# Designing a minibinder for a Vibrio chalcone isomerase domain

The binder covers a surface where an aromatic loop and neighbouring strands meet a polar helix, with charged loop residues at the edges. This surface belongs to a chalcone isomerase domain-containing protein from Vibrio, and the binder is a 71-residue design with three helices.

Target sequence, possibly one domain of the protein: MVGQATLSWFWLDIYASQLRTPDGHYQQDSDVTPHPVALEIRYLRDISREQLLEATQDQWHKLGYDASRSEAWLDALTRMMPNVKAGERLVYVSDGVTGQMYYFTQQGKQRLLGTVADEAMNDAFLSIWLSPKTEYPKLRNQLIGMNR

Starting binder: SKEAALKRGRKIQKDFRKARNPKKAVKKYLKKMKKLVKEYAKVDPEANPVLAQLAIQDAEKQMKEFAKKNQ

Folding the sequences together gives this model.
């Protein structure tokens, strides 16, 4: 495990997150995924799939991604995002180029939701948490092991 | 400030919990919480529409649960 952090806003805790790499370190170059990573999100509230998609779109917009490209990426996510309940997890596992999205029930049953085969989409999705430009710099610092 | 906004939120919840008829009070105090959340979202750079929705949904859920338990 590289690091862990809770996303909070106002009085709410939204989710607890963990970043993992093969050797337990994260080192970013010009690429947010210079090596394999796994990002686990454990939700602390019920969140609808529509809210997950809207949040993703908002984050890509704030990161400056082109609207036509990010719309195509949202279409791909629409086919894989579920509603989540408190206690459930989404785990994104990337080899540095592509990624796989897993869903875990509260009981820990695993289901593969889909694959992100496009490198640009893989980088853009992980950039929400790992980009130096992330909306949540404190969350990023804790995830990458800088504010232990 | 965030601390001032949080203090306002706690006061709204405290006043709601003192209401004689909680079921009738939900609408009034939820409206106050919605206003607070929208005001805070305008000044917090980490705000977004989904986070504001989740905060309002949380407040509504808590108030409705309180009203069920205390009818």

All structures here are computed, as is every verdict on whether binding rises, falls or holds steady. Each candidate is built on and compared with the baseline, the best design so far. Replacements are always in the binder.

## Helix 1 and the aromatic loop

What happens with L6Y/L54S, in helices 1 and 3?

Result: The modelled interface deteriorates sharply, leaving no reliable placement for the binder. Binder L6 lay against target F10 and W11, and binder L54 against target I14 and I47. Tyrosine adds bulk and serine removes hydrophobic surface, so either could be responsible.

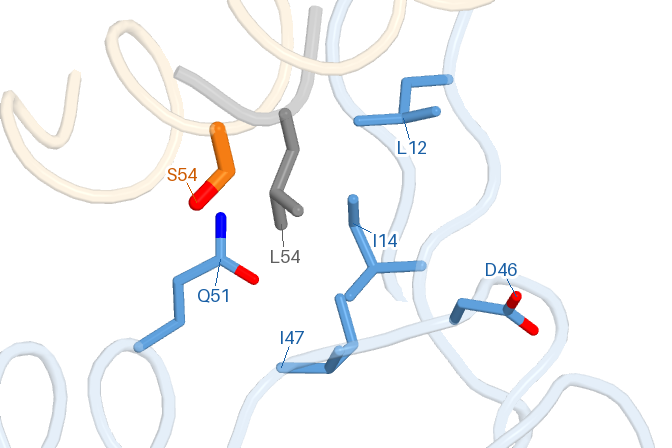
L54S near target I14 and I47, with the old side chain gray, the new one orange and target residues blue. Throughout, dashed lines are the polar contacts of just the one model drawn; only those that persist from model to model count as bonds in the text.

How does L6F/A52G, in the same two helices, fare?

Result: It is predicted to diminish binding greatly, and the pose is uncertain. Phenylalanine may be too large for leucine's place beside target F10 and W11. Binder A52 only grazed target W9, but glycine could loosen its helix.

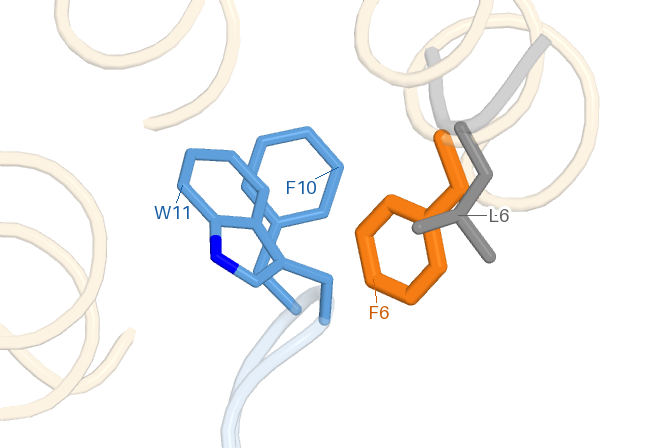
L6F by target F10 and W11, with the variant laid onto the earlier design's pose.

And the charged pair L6E/Q53R?

Result: The modelled interface deteriorates severely, with no dependable docking. Glutamate puts a charge where leucine met two target rings, while arginine replaces a hydrogen-bond partner of target Q51. Binder L6 looks sensitive, though it has never changed alone.

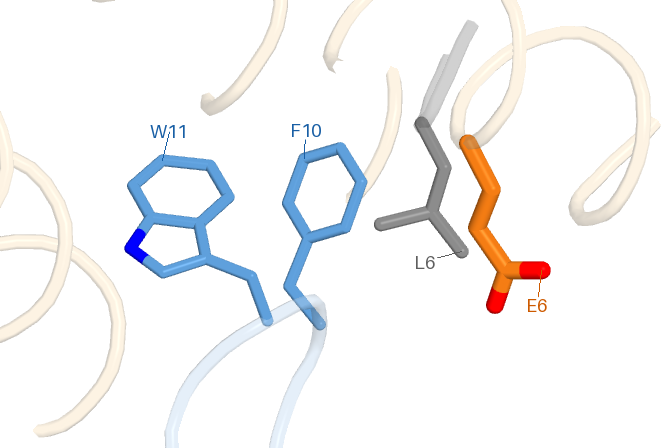
L6E beside target F10 and W11.

## The connecting loop and its flanking helices

What does N48S do in the loop before helix 3?

Result: The modelled interface improves, and N48S joins the baseline. Asparagine brushed target D58, K62 and Y136, whereas serine brushes only the first two. These faint contacts do not explain the gain, though a smaller polar residue may suit the loop.

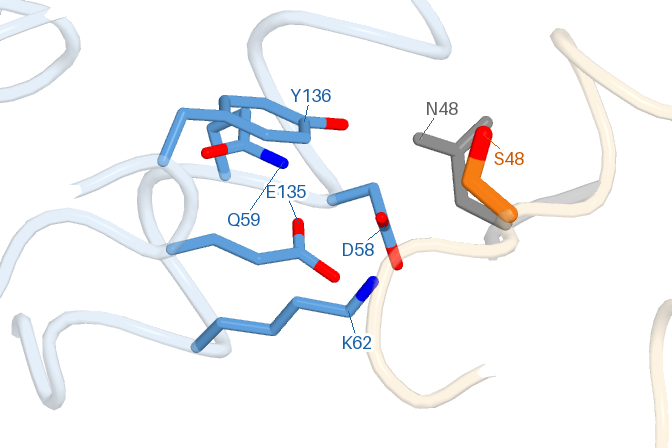
N48S near target D58, K62 and Y136.

What about Y40L/V50K, in helices 2 and 3?

Result: A large drop in binding is predicted, and the binder's position is unresolved. Binder Y40 rested on target W9 and F10, and binder V50 on target Q51, E54 and A55. Lysine might pair with that glutamate, but the candidate gives up both an aromatic ring and a compact hydrophobic contact.

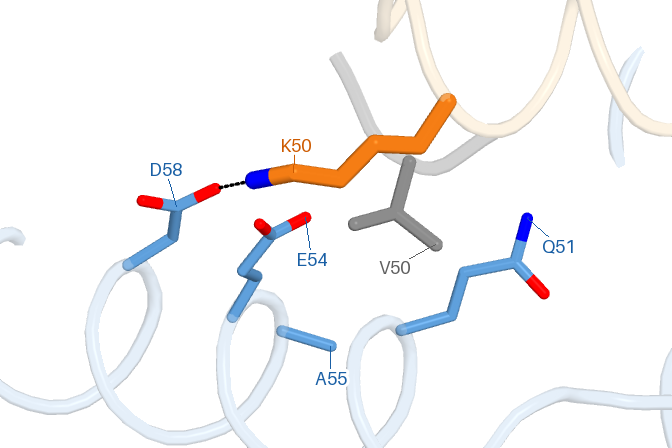
V50K facing target Q51, E54 and A55.

How does Q53Y in helix 3 compare?

Result: This replacement is predicted to diminish binding. Glutamine's hydrogen bond to target Q51 gives way to a glancing touch. Binder Q57 also loses its bond to Q51, and binder L54 leaves target I14, suggesting that the ring disturbs the seating of the helix.

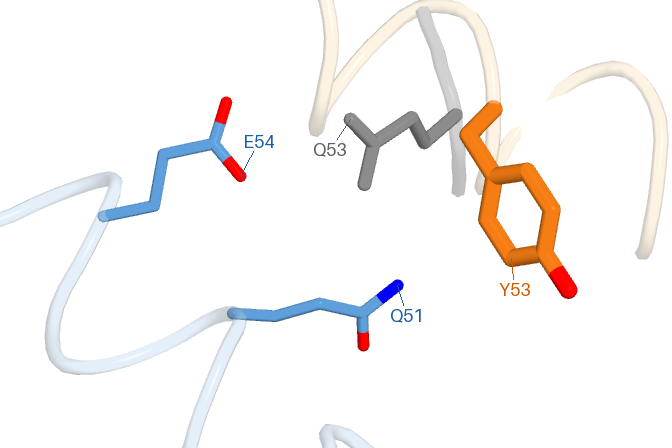
Q53Y beside target Q51 and E54.

What follows from L36S/Q57N, in helices 2 and 3?

Result: The modelled interface deteriorates greatly, and no trustworthy pose emerges. Serine removes the leucine that met target F10. Asparagine keeps glutamine's amide but, being one carbon shorter, may not reach target Q51.

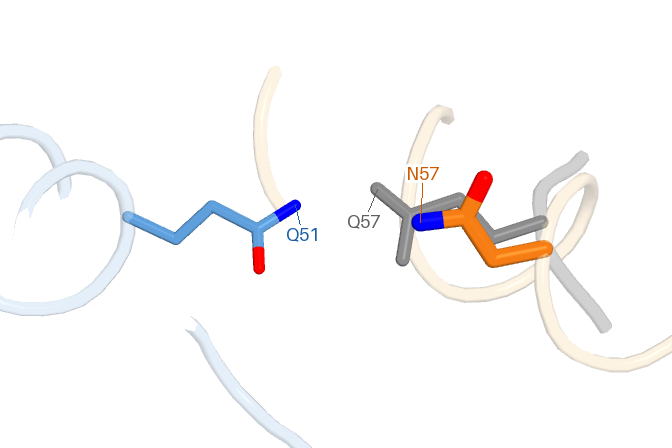
Q57N near target Q51.

And P45K/L54H, in the loop and helix 3?

Result: Predicted binding diminishes steeply, with the complex left uncertain. Binder P45 only skimmed target E135, but its rigidity may shape the loop. Histidine, like serine earlier, brings polarity to a position that faced target I14 and I47. Neither effect is isolated.

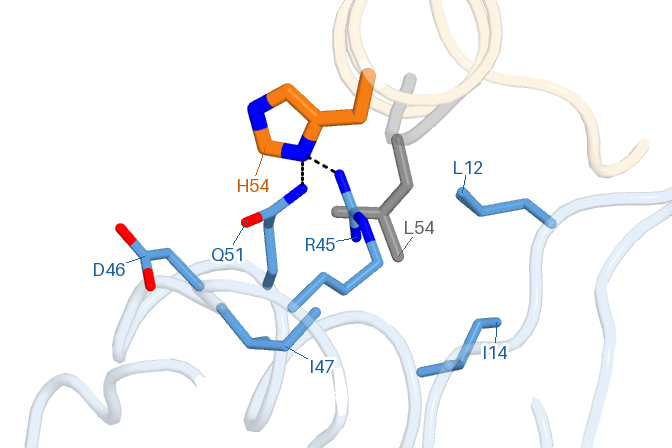
L54H near target I14 and I47.

## Around target F10 and W11

What comes of G9K/K38L, in helices 1 and 2?

Result: The pair is predicted to boost binding, and both enter the baseline. Binder G9 had no stable contact, while K9 lies against target W11, plausibly using its long hydrocarbon stem. Binder position 38 makes no lasting contact either way. Both replacements could also favor helix formation, so the credit cannot be divided.

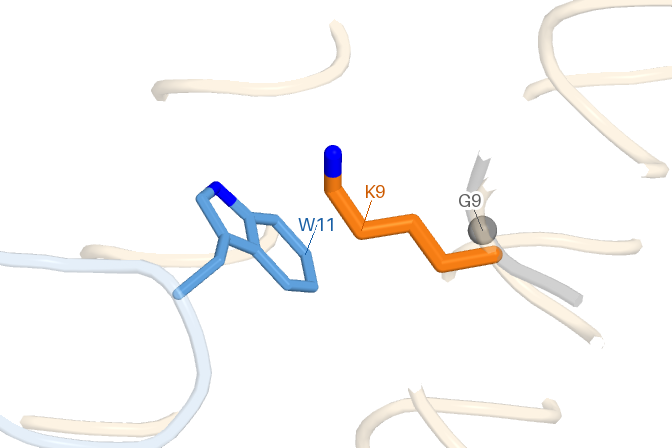
G9K beside target W11.

How about A5Y/A52V, in helices 1 and 3?

Result: The modelled interface improves, and both are carried forward. Binder Y5 meets target F10 as alanine did, but offers a broad aromatic face. Binder V52, like alanine, only grazes target W9. The ring is a plausible cause, though it is not tested alone.

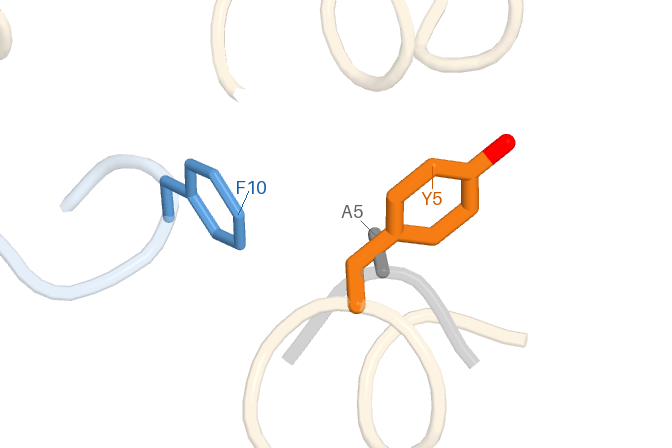
A5Y against target F10.

## From target R45 to W9

What is the effect of D58R in binder helix 3?

Result: The modelled interface deteriorates. Aspartate formed a salt bridge with target R45, hydrogen-bonded to target W11 and touched target L12. Arginine keeps only the L12 contact and brings positive charge close to R45, probably causing repulsion. Binder A55 also loses L12.

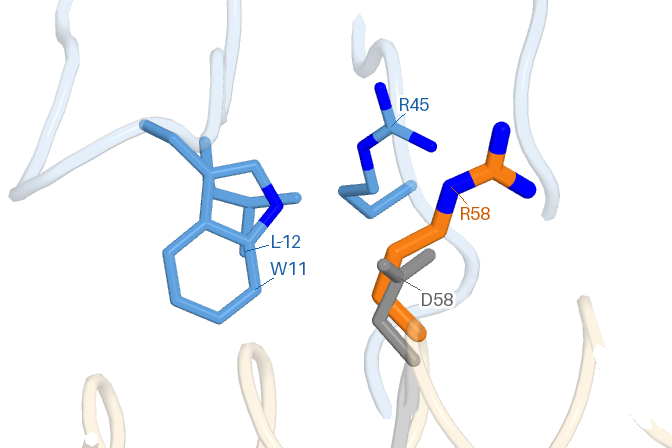
D58R among target W11, L12 and R45.

How does K9A/A47I, in helix 1 and the loop, perform?

Result: It is predicted to diminish binding. The binder's new alanine still touches target W11, and its isoleucine still touches target W9. New contacts appear, including a backbone hydrogen bond from binder E46 to target K62. However, E46 leaves target Y136 and binder D44 loses its hydrogen bond to W9, suggesting a shifted loop.

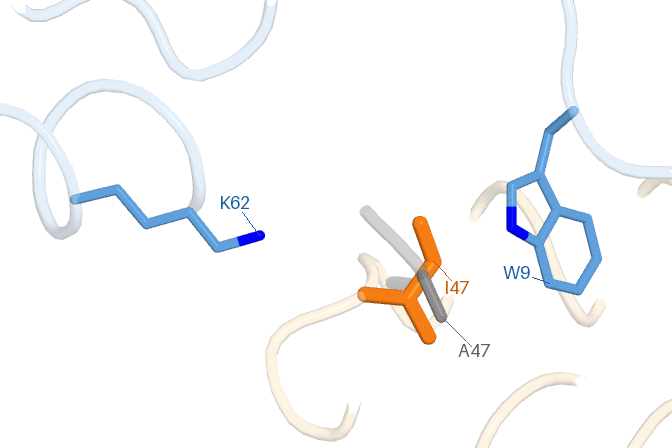
A47I near target W9 and K62.

What about A41L in helix 2?

Result: Here the modelled interface deteriorates. Both side chains contact target W9, so the contacts offer no explanation. Leucine may fit this spot less neatly than a methyl group.

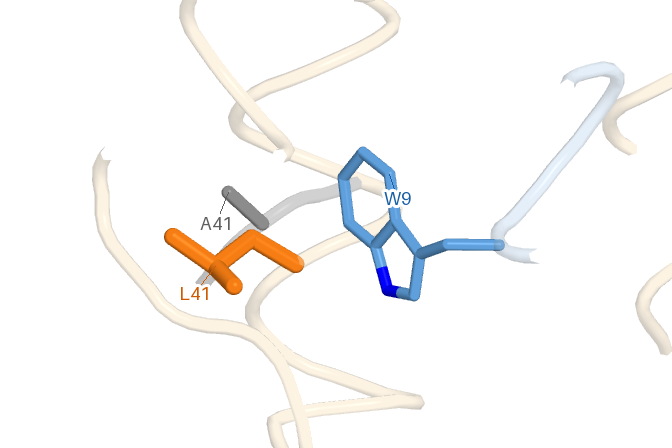
A41L against target W9.

And A41S/L51I, in helices 2 and 3?

Result: Binding is predicted to diminish. Serine keeps the contact with target W9, and isoleucine keeps both W9 and I14. Binder V52 gains W9, but binder L54 and A55 lose target I14 and L12, respectively. Serine's polarity or isoleucine's branching may alter the fit.

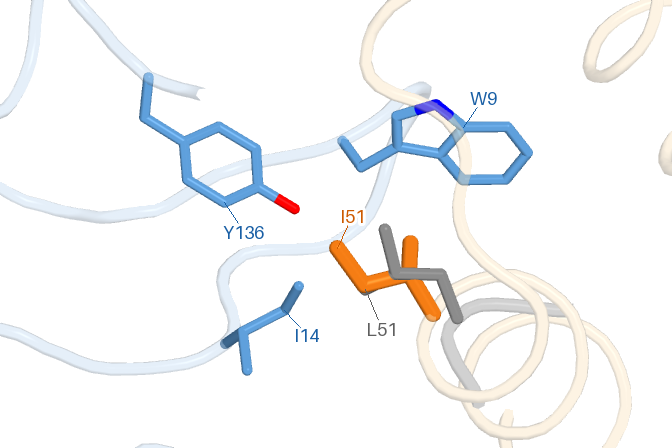
L51I near target W9, I14 and Y136.

Where does M33F/S48K, in helix 2 and the loop, lead?

Result: The modelled interface deteriorates. Lysine gains salt bridges to target D58 and E135 and a hydrogen bond to target Y136, but approaches the positive target K62. Phenylalanine only skims target W11, where methionine fitted closely, and binder A41, E46 and V50 each lose a contact. The added polar interactions apparently do not make up for these costs.

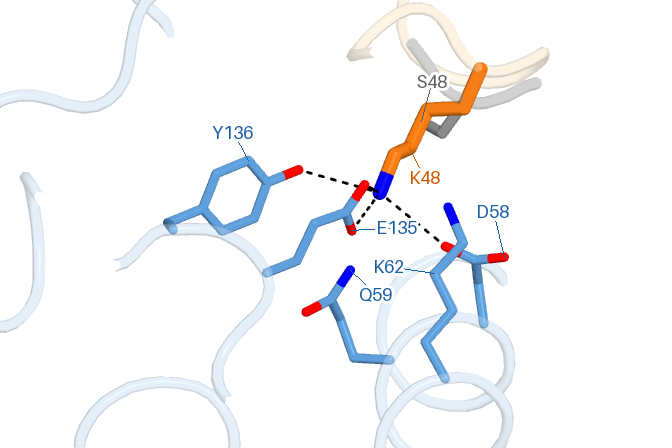
S48K among target D58, K62, E135 and Y136.

What does V52Y in helix 3 bring?

Result: It is predicted to diminish binding. Tyrosine, like valine, makes only marginal contact with target W9. The larger ring gains no new partner, and the contacts leave the decline unexplained.

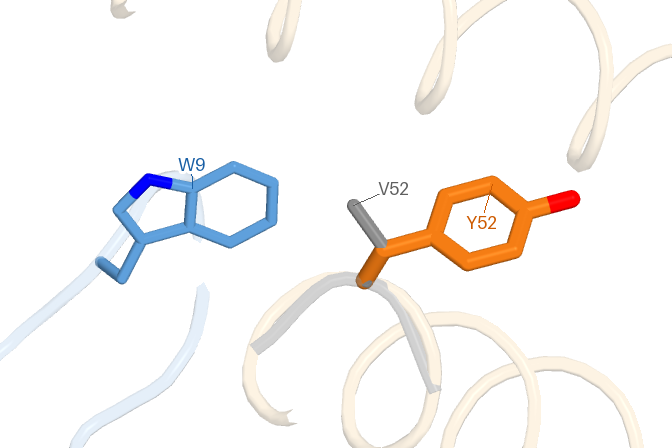
V52Y near target W9.

## Helix 3 opposite target R45

How does Q53H/D58F fare?

Result: The modelled interface deteriorates sharply. Histidine loses the hydrogen bond to target Q51. Phenylalanine rests against target L12 and R45, but supplies neither the salt bridge nor the hydrogen bond to target W11. Losing polar anchors at both positions may explain the size of the drop.

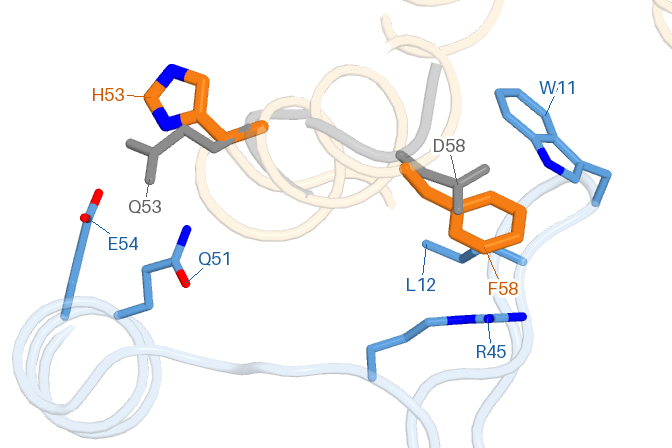
D58F and Q53H with target W11, L12, R45, Q51 and E54.

And D58Y alone?

Result: Predicted binding diminishes. Tyrosine also lies against target L12 and R45 without aspartate's polar bonds. Binder K61 gains a salt bridge to target D46, while binder V50 and A55 lose target Q51 and L12, respectively. A ring seems a poor substitute for the carboxylate.

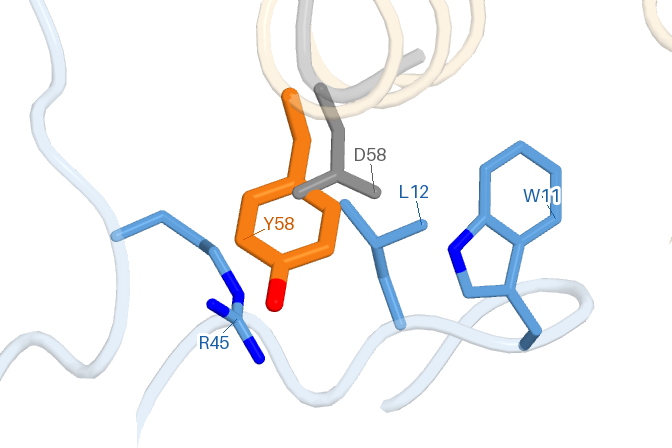
D58Y beside target W11, L12 and R45.

What happens with V52I/D58M?

Result: The modelled interface deteriorates. Isoleucine only brushes target W9, as valine did. Methionine touches target R45 but loses the salt bridge and the contacts with target W11 and L12. This fits a preference for aspartate, although V52I may contribute.

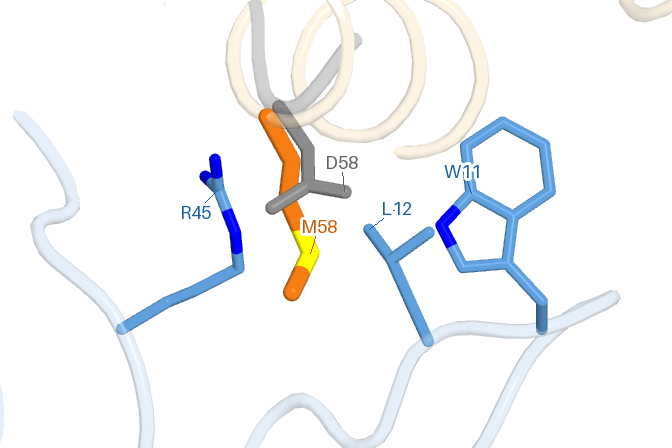
D58M near target W11, L12 and R45.

## What this target wants

The best design carries A5Y/G9K/K38L/N48S/A52V. It is predicted to bind far better than the start, with a confidently modelled interface.

Final binder: SKEAYLKRKRKIQKDFRKARNPKKAVKKYLKKMKKLVLEYAKVDPEASPVLVQLAIQDAEKQMKEFAKKNQ

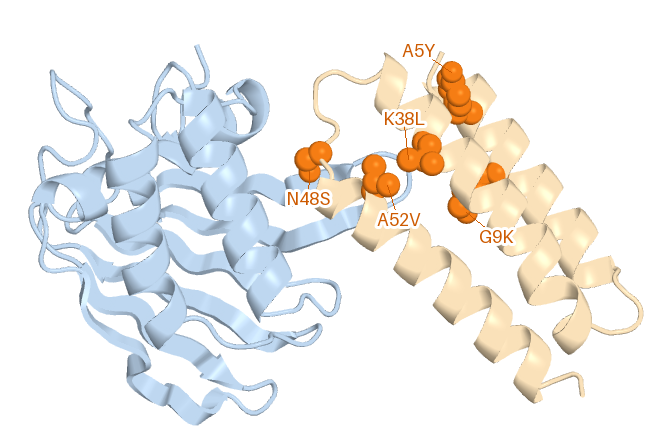
The final complex, with the target pale blue, the binder pale orange and side chains that differ from the start as orange spheres.

The predictions favor close hydrophobic cover of target W9, F10 and W11. Binder Y5, L6 and Y40 meet F10, while L6, K9, M33 and V37 meet W11. Around W9, they favor small residues at binder 41 and 47 and the hydrogen bond from binder D44. Along helix 3, they favor keeping V50 against the target helix and leucines at 51 and 54 against target I14. Several of these preferences rest only on paired replacements.

The favored polar anchors are binder Q53 and Q57 for target Q51, and binder D58 for target R45 and W11. Serine suits binder 48, and valine is favored over larger residues at 52.

The predictions argue against positive or uncharged substitutes for binder D58 and extra bulk at binder 41 or 53. More tentatively, they discourage rings or charge at binder 6 and polar residues at binder 54.